# A minibinder against a cysteine-rich CPCC domain protein

The target is a cysteine-rich CPCC domain-containing protein from Bacteroidota: MNQELKQLHKRRDFFNRNLPKLEGADRRNDIKNLGNTCPSCGYPTLDERNAWDICSICFWEDDGQDDQDADKVYGGPNSDYSLTAHRLEWKENLEELKKESSVISEQFRRLDELIERDQESDIYEIMNLVEKVSEWFDGERKNALQHGV

The starting design is an 80-residue minibinder: NEELAEYLSRLFQFLGSDVEIVEVGDDYIIADITQRDGEPLTEKMQKKYAKLAKRLFDEVKEVTFESLSEDSARVRIELR

Predicted starting complex, target first:
Amino acid sequence: MNQELKQLHKRRDFFNRNLPKLEGADRRNDIKNLGNTCPSCGYPTLDERNAWDICSICFWEDDGQDDQDADKVYGGPNSDYSLTAHRLEWKENLEELKKESSVISEQFRRLDELIERDQESDIYEIMNLVEKVSEWFDGERKNALQHGV
Amino acid sequence: NEELAEYLSRLFQFLGSDVEIVEVGDDYIIADITQRDGEPLTEKMQKKYAKLAKRLFDEVKEVTFESLSEDSARVRIELR
């Protein structure tokens, strides 16, 4: 749906504009620690594009795909998923998770609210929320490994 | 540490490798991994394996690789 893609682009644009401006970080560490935006969920979870790095939030394995080839299936780390297909499945999974967890629902609601306000000074709160969400998903994935995936 | 070795084995299998646990010690785990389907075990994959192991399991302090062949390596997992 066009609305979903518009929100994704707004999210990525916010991080692409504001992450490089963060004060006090080592230049090399800034780039790596602040991450690159994931082309599937839009959050800055990737240390390096096109390195098969795995998004901590939506679990996209980044093969370098982006909008220009989003519909292609390359058969690599994402198997038979195109980026377009992964974006759709992630949205559906997230909507189900929001029904099951008021904490996740509120965290993503707040993220959307803050990014929509587009205030540079909110970047610290936004990144703290991204980290909390990432940690929640890490816990879910660790639990799956412990119980047999 | 036997359970942790099994969980780490499952992680590496999910990421595309066959895994043989070689040794489980008090503060280390050693495994041999081989990429499936004739795929090379690249530095990108090694970084991914190490990053995810350390990220998902607080017990993991460091992960290092000794190449055995183009598609296989001995992995040393140092524990906290």

The site has a helical part, with target residues Asp138, Lys142, Leu145 and Gln146, and a region of strands and loops, where hydrophobic Trp52, Ile54 and Phe59 lie among acidic Asp47, Asp53 and Glu61. The binder's first helix rests on the target's Leu145, Gln146 and Phe59. Its second helix spans both parts, pairing basic side chains with the target's acids.

All structures and outcomes here are computed predictions, untested by experiment. Each variant is made from, and compared with, the best design so far, called the parent.

## The binder's helices and the target's strands

The E39V+K48N variant's predicted grip on the target is far tighter than the starting design's. In a binder loop, Glu39 has no lasting contact, whereas Val39 lies against the target's Gly76. In the second helix, Lys48 gives up contact with the target's Ile54 and a salt bridge to Glu61. Its replacement, Asn48, hydrogen-bonds to the target backbone at Ala51 and Trp52 and rests on Asp53. The binder's Leu15 and Met45 also gain contact with the target's Phe59 and Pro77, respectively. A short amide suits exposed backbone and may let the surfaces draw closer, although neither edit can be credited alone. Both are carried forward.

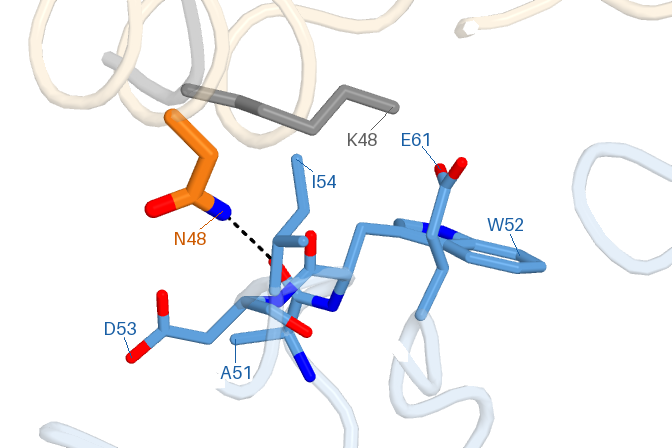
K48N, with the old side chain in gray, the new one in orange, and target residues Ala51, Trp52, Asp53, Ile54 and Glu61 in blue. The close-ups each come from a single predicted structure, whose polar contacts are dashed; the text counts only contacts that most of the models share.

Variant F14Y+L56Y, modelled against the target, shows a large loss in affinity. In the first helix, Tyr14 meets the target's Phe59, which Phe14 does not steadily touch in this parent. In the second, Tyr56 keeps leucine's contact with the target's Asp138, adds hydrogen bonds involving Asp138 and Lys142, and reaches Leu145. However, the binder's Asn48 loses its hold on the target's Ala51 and Asp53, and its Arg55 no longer lies against Asp138. The larger side chains may buy local contacts by displacing the rest of the helix.

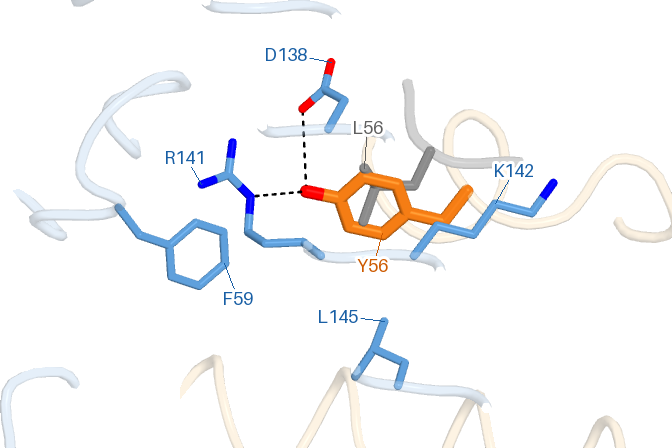
L56Y beside target residues Phe59, Asp138, Arg141, Lys142 and Leu145.

For L15A, the prediction is worse binding. Leu15, in the first helix, rests on the target's Phe59, while alanine only grazes Ile54, Glu61 and Pro77. The binder's Val39 and Met45 also part from the target loop at Gly76 and Pro77. Leucine's bulk probably both covers the aromatic ring and helps seat the neighbouring contacts.

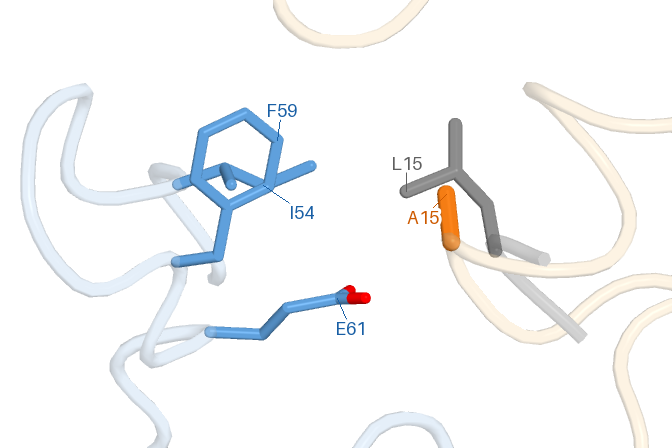
L15A with target residues Ile54, Phe59 and Glu61.

The computed effect of K51R is unfavorable for binding. From the second helix, Lys51 forms salt bridges with the target's Asp47 and Asp53, but arginine keeps only the latter. The binder's Asn48 also slips off Asp53, although its Leu15 gains the target's Ile54. Since the charge is unchanged, shape is the likely cause: lysine's compact ammonium group may fit between the acids better than a broad, flat guanidinium.

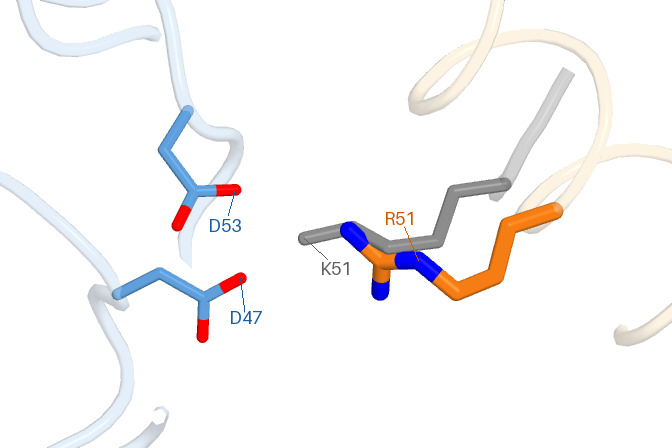
K51R with target residues Asp47 and Asp53.

F14Y+L15Y+L52M+L56N renders the binder far less potent at binding the target in the model. In the parent, Leu15 and the second helix's Leu52 rest on the target's Phe59, Leu56 lies against its Asp138, and Phe14 has no stable partner. The variant cannot be placed reliably, so its contacts are unknown. Replacing these leucines together plausibly disrupts the binder's hydrophobic face, but no single edit can be blamed.

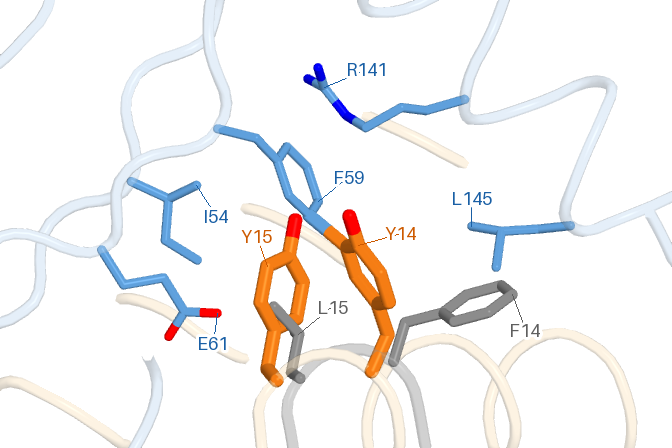
L15Y and F14Y with target residues Ile54, Phe59, Glu61, Arg141 and Leu145.

The predicted interaction between the target and the R10L+L11F+L15K+N48R variant suffers greatly. The parent's Arg10 and Leu11, in the first helix, lie against the target's Leu145, with Arg10 also hydrogen-bonding to its backbone. The edits replace both, put a charge where Leu15 meets the target's Phe59, and exchange the backbone-binding Asn48 for a much longer residue. Any of these could be costly, and no dependable bound structure emerges to distinguish them.

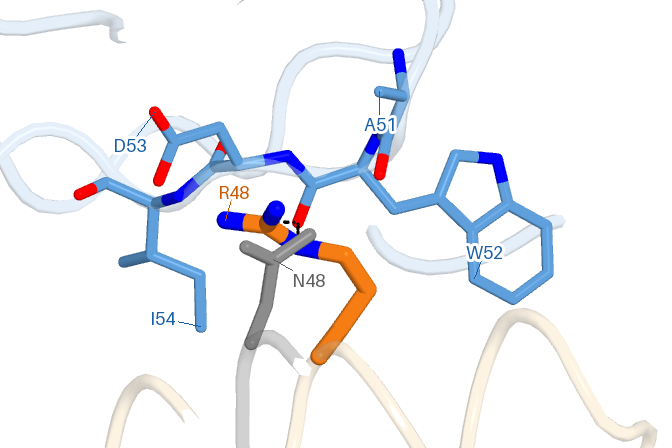
N48R with target residues Ala51, Trp52, Asp53 and Ile54.

The K51Y variant's modelled grip is far looser than the parent's. Tyrosine forfeits the salt bridges to the target's Asp47 and Asp53 and leans on its Lys32 instead. The binder's Asp37 and Leu15 gain contacts with the target's Gly76 and Ile54, but Val39 and Met45 leave that glycine's loop, and Asn48 loses its bond to the target's Ala51. Together with K51R, this suggests that the acidic pair needs both lysine's charge and its shape.

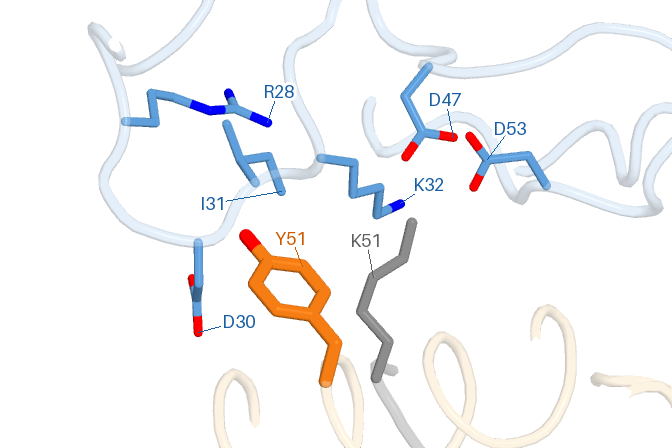
K51Y with target residues including Lys32, Asp47 and Asp53.

## Around the target's Trp52

Variant T42N, assessed against the target, shows a predicted gain in affinity. This binder loop position only brushes the target's Trp52, whether it holds threonine or asparagine, so the contacts do not explain the gain. The edit joins E39V+K48N in the parent.

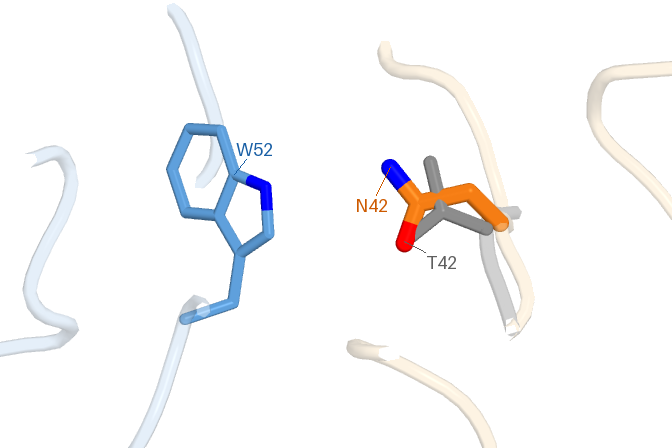
T42N beside target residue Trp52.

In short, R36E+V39E+N42T+N48K is expected to bind far worse. It amounts to the starting sequence with R36E added, at a loop position that holds no steady contact before or after. Glu39 loses valine's contact with the target's Gly76, Thr42 has no lasting partner, and Lys48 returns to the target's Ile54 and Glu61 at the expense of the backbone hydrogen bonds. The binder's Arg10, Leu15 and Met45 also lose the target's Gly148, Phe59 and Pro77, respectively. This supports the value of the retained edits as a group.

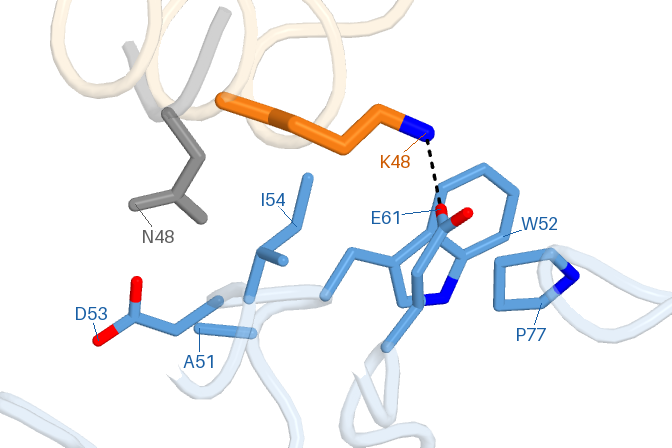
N48K with target residues Ala51, Trp52, Asp53, Ile54, Glu61 and Pro77.

The predicted effect of K44G+E78D is roughly neutral for binding. Lys44, in the second helix, rests on the target's Ala51, whereas glycine only skims Ala51 and Trp52. Binder position 78, in the fourth strand, has no steady contact with either side chain. The binder's Asn48 gains packing against Trp52 without evident benefit, and the parent stays.

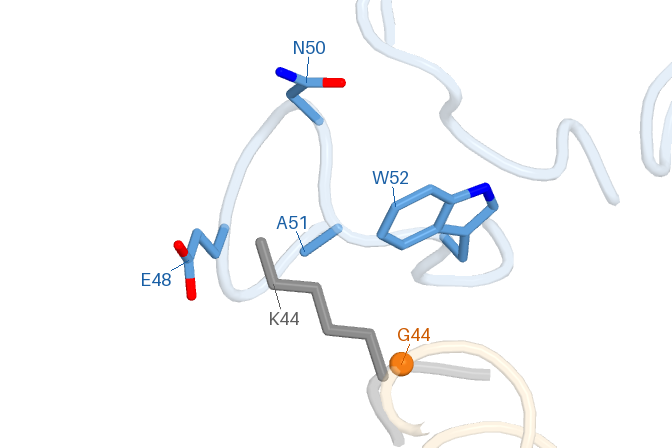
K44G, from K44G+E78D, with target residues Glu48, Asn50, Ala51 and Trp52.

K44G alone leaves the binder's predicted potency about where it was. Again, contact with the target's Ala51 dwindles to a light touch on Ala51 and Trp52. The lysine side chain therefore appears dispensable, and E78D is unlikely to have hidden a penalty. The edit is not kept.

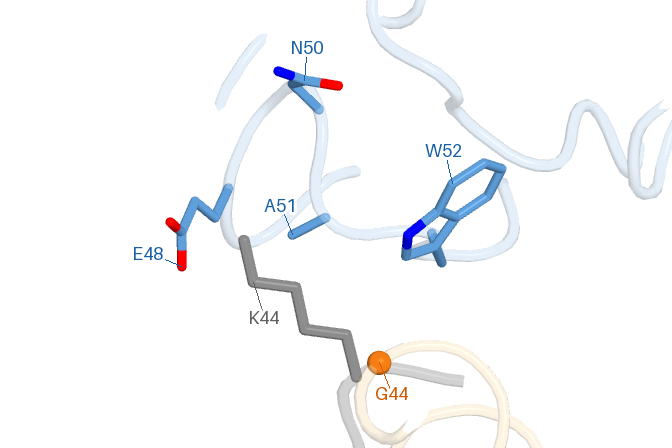
K44G alone with target residues Glu48, Asn50, Ala51 and Trp52.

## The target's helical patch and the binder's periphery

The computed interaction between the target and the R10Q+L11Q+Y49V+L56I variant suffers badly. In the parent, Arg10 and Leu11 hold the target's Leu145, with Arg10 also reaching Gly148. From the second helix, Tyr49 and Leu56 meet the target's Ile54 and Asp138. The variant has no trustworthy placement. Glutamine may cover Leu145 poorly, and beta-branched valine and isoleucine may weaken the helix, but these possibilities cannot be separated.

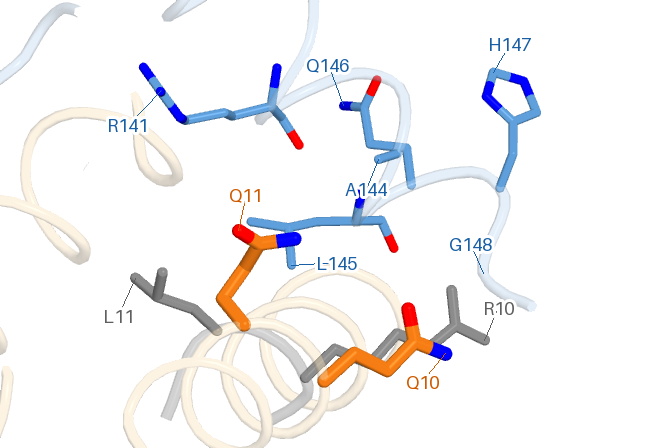
R10Q and L11Q, laid onto the parent's pose, with target residues including Leu145, Gln146 and Gly148.

For D58P, the forecast is essentially no change in binding. Asp58, in the loop after the second helix, has no lasting contact, and proline just grazes the target's Lys142. The binder's Leu56 gains a backbone hydrogen bond to that lysine. The loop seems to tolerate a more rigid residue without profiting from it, and the parent keeps aspartate.

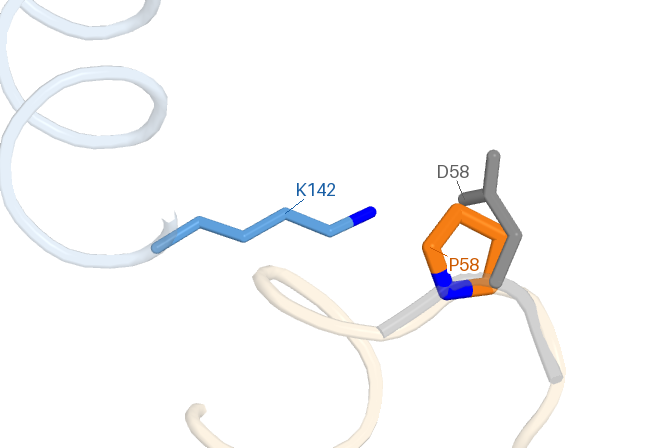
D58P beside target residue Lys142.

Variant L56E, modelled against the target, shows a large loss in affinity. Leu56 lies against the target's Asp138, and with glutamate there the model finds no convincing way to seat the binder. Repulsion between the acids is a reasonable inference. Variants carrying uncharged tyrosine, asparagine or isoleucine here also fare badly, so leucine's shape may matter too, although each of those contains other edits.

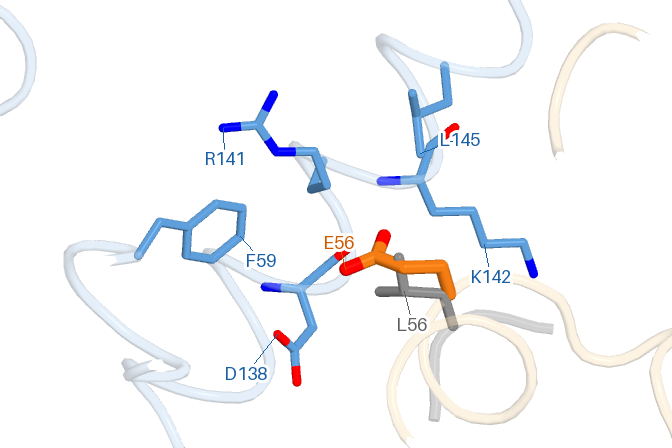
L56E with target residues Phe59, Asp138, Arg141, Lys142 and Leu145.

The outlook for R80N is about the same predicted binding. Neither side chain at the binder's C-terminus holds a contact with the target, which fits the indifference to losing this charge. The parent is unchanged.

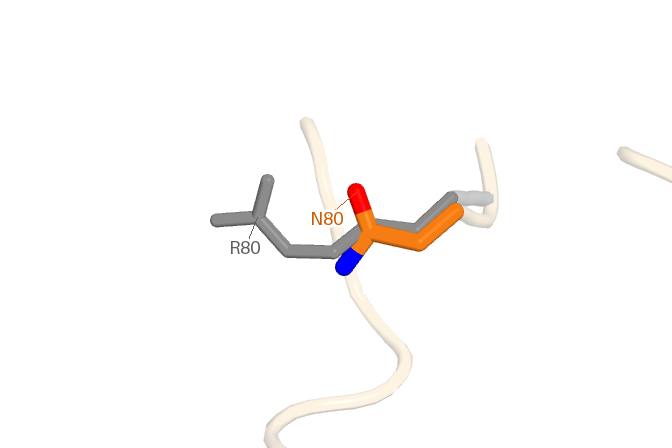
R80N, with no target residue close enough to be drawn.

## The target's Glu61 and the rim of the site

The predicted effect of F14V+A31L+Y49R+S69A is favorable for binding. Tyr49 rests on the target's Ile54, whereas Arg49 forms a salt bridge with Glu61, the acid once paired with the binder's Lys48. Phe14, which does lie against the target's Phe59 in this parent, becomes a valine that only brushes Phe59 and Leu145. Binder positions 31 and 69, in the second and third strands, remain without steady contacts, while Lys44 and Asn48 gain packing on the target's Trp52. The salt bridge is an attractive explanation, but no variant isolates it. All four edits pass into the parent.

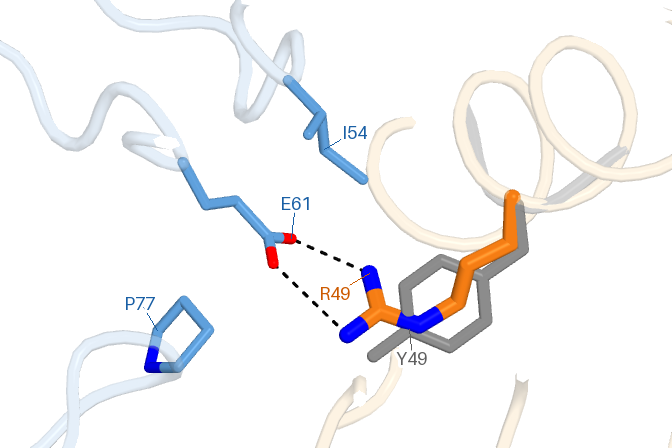
Y49R with target residues Ile54, Glu61 and Pro77.

The E6I+D37G+N42T+K44N variant's predicted grip is hardly tighter or looser than before. Binder positions 6, in the first helix, and 37, in a loop, have no stable contacts either way. Thr42 grazes the target's Trp52 as asparagine does, and Asn44 keeps the target's Ala51 but loses Trp52. The binder's Val39 also loses a contact with the target's Pro77. The earlier advantage of Asn42 may thus depend on context, or be offset here by another edit. None of these edits is retained.

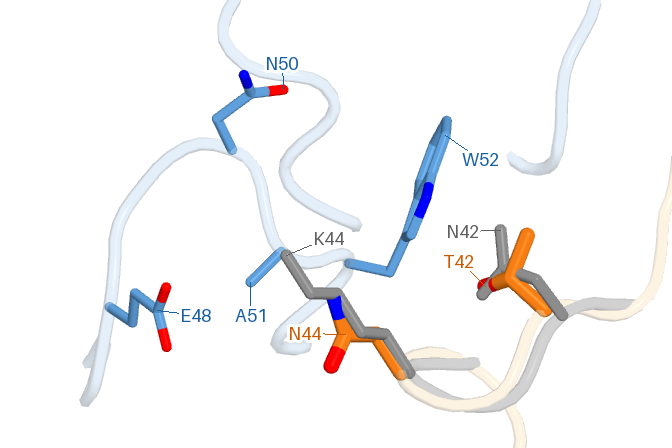
K44N and N42T with target residues Glu48, Asn50, Ala51 and Trp52.

The modelled interaction between the target and the Y7A+E70P variant is essentially unaffected. Tyr7, in the first helix, lies against the target's Gln146, and alanine meets both Gln146 and Leu145, so the ring appears unnecessary. Binder loop position 70 has no steady contact as glutamate or proline. The parent stays.

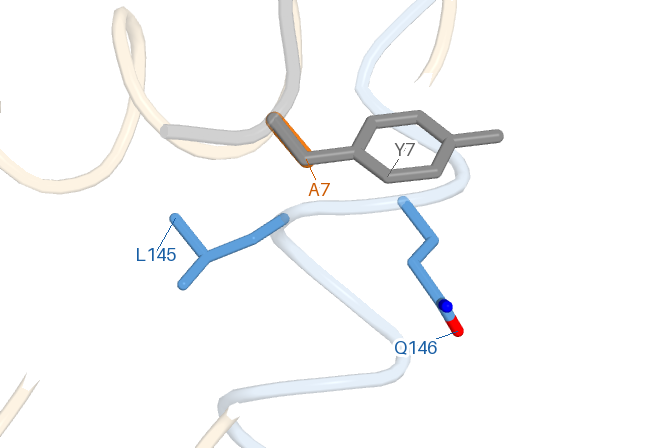
Y7A with target residues Leu145 and Gln146.

## The interface as a whole

The best design carries F14V+A31L+E39V+T42N+K48N+Y49R+S69A. Its interface is modelled with confidence, and it is predicted to bind far better than the starting design.

Its sequence is: NEELAEYLSRLFQVLGSDVEIVEVGDDYIILDITQRDGVPLNEKMQKNRAKLAKRLFDEVKEVTFESLAEDSARVRIELR

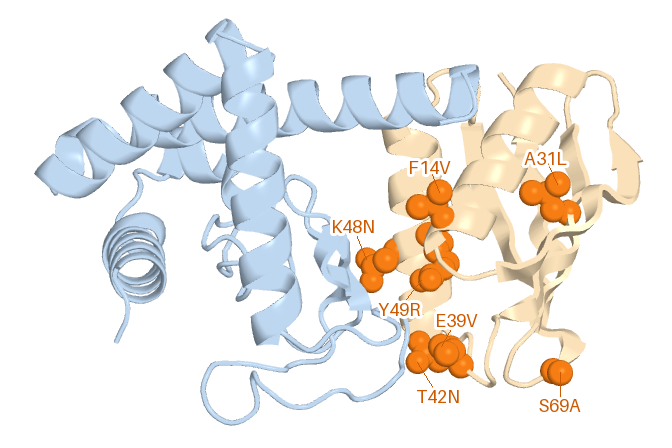
The whole final complex, with the target in pale blue, the binder in pale orange, and side chains that differ from the start as orange spheres.

The predictions favor a hydrophobic binder face, with Leu15 and Leu52 on the target's Phe59 and Leu56 against its Asp138. Single edits support the leucines at 15 and 56. The binder's Arg10, Leu11 and Phe57 gather around the target's Leu145, although their separate contributions are unknown.

Beside this face, the predictions favor well-fitted polar side chains, most clearly the binder's Lys51 between the target's Asp47 and Asp53. They also favor a short amide at 48 for the target backbone at Ala51 and Trp52, a small hydrophobic residue at 39 for its Gly76 loop, and arginine at 49 for its Glu61, each supported only in combination with other edits. Asparagine at 42 helps in one setting, while binder positions 7, 44, 58 and 80 tolerate the replacements tried.

The changes to avoid in the binder are shrinking Leu15, placing an acid at 56, exchanging Lys51 even for arginine, and adding bulk that gains local contacts while pulling Asn48 away from the target's backbone.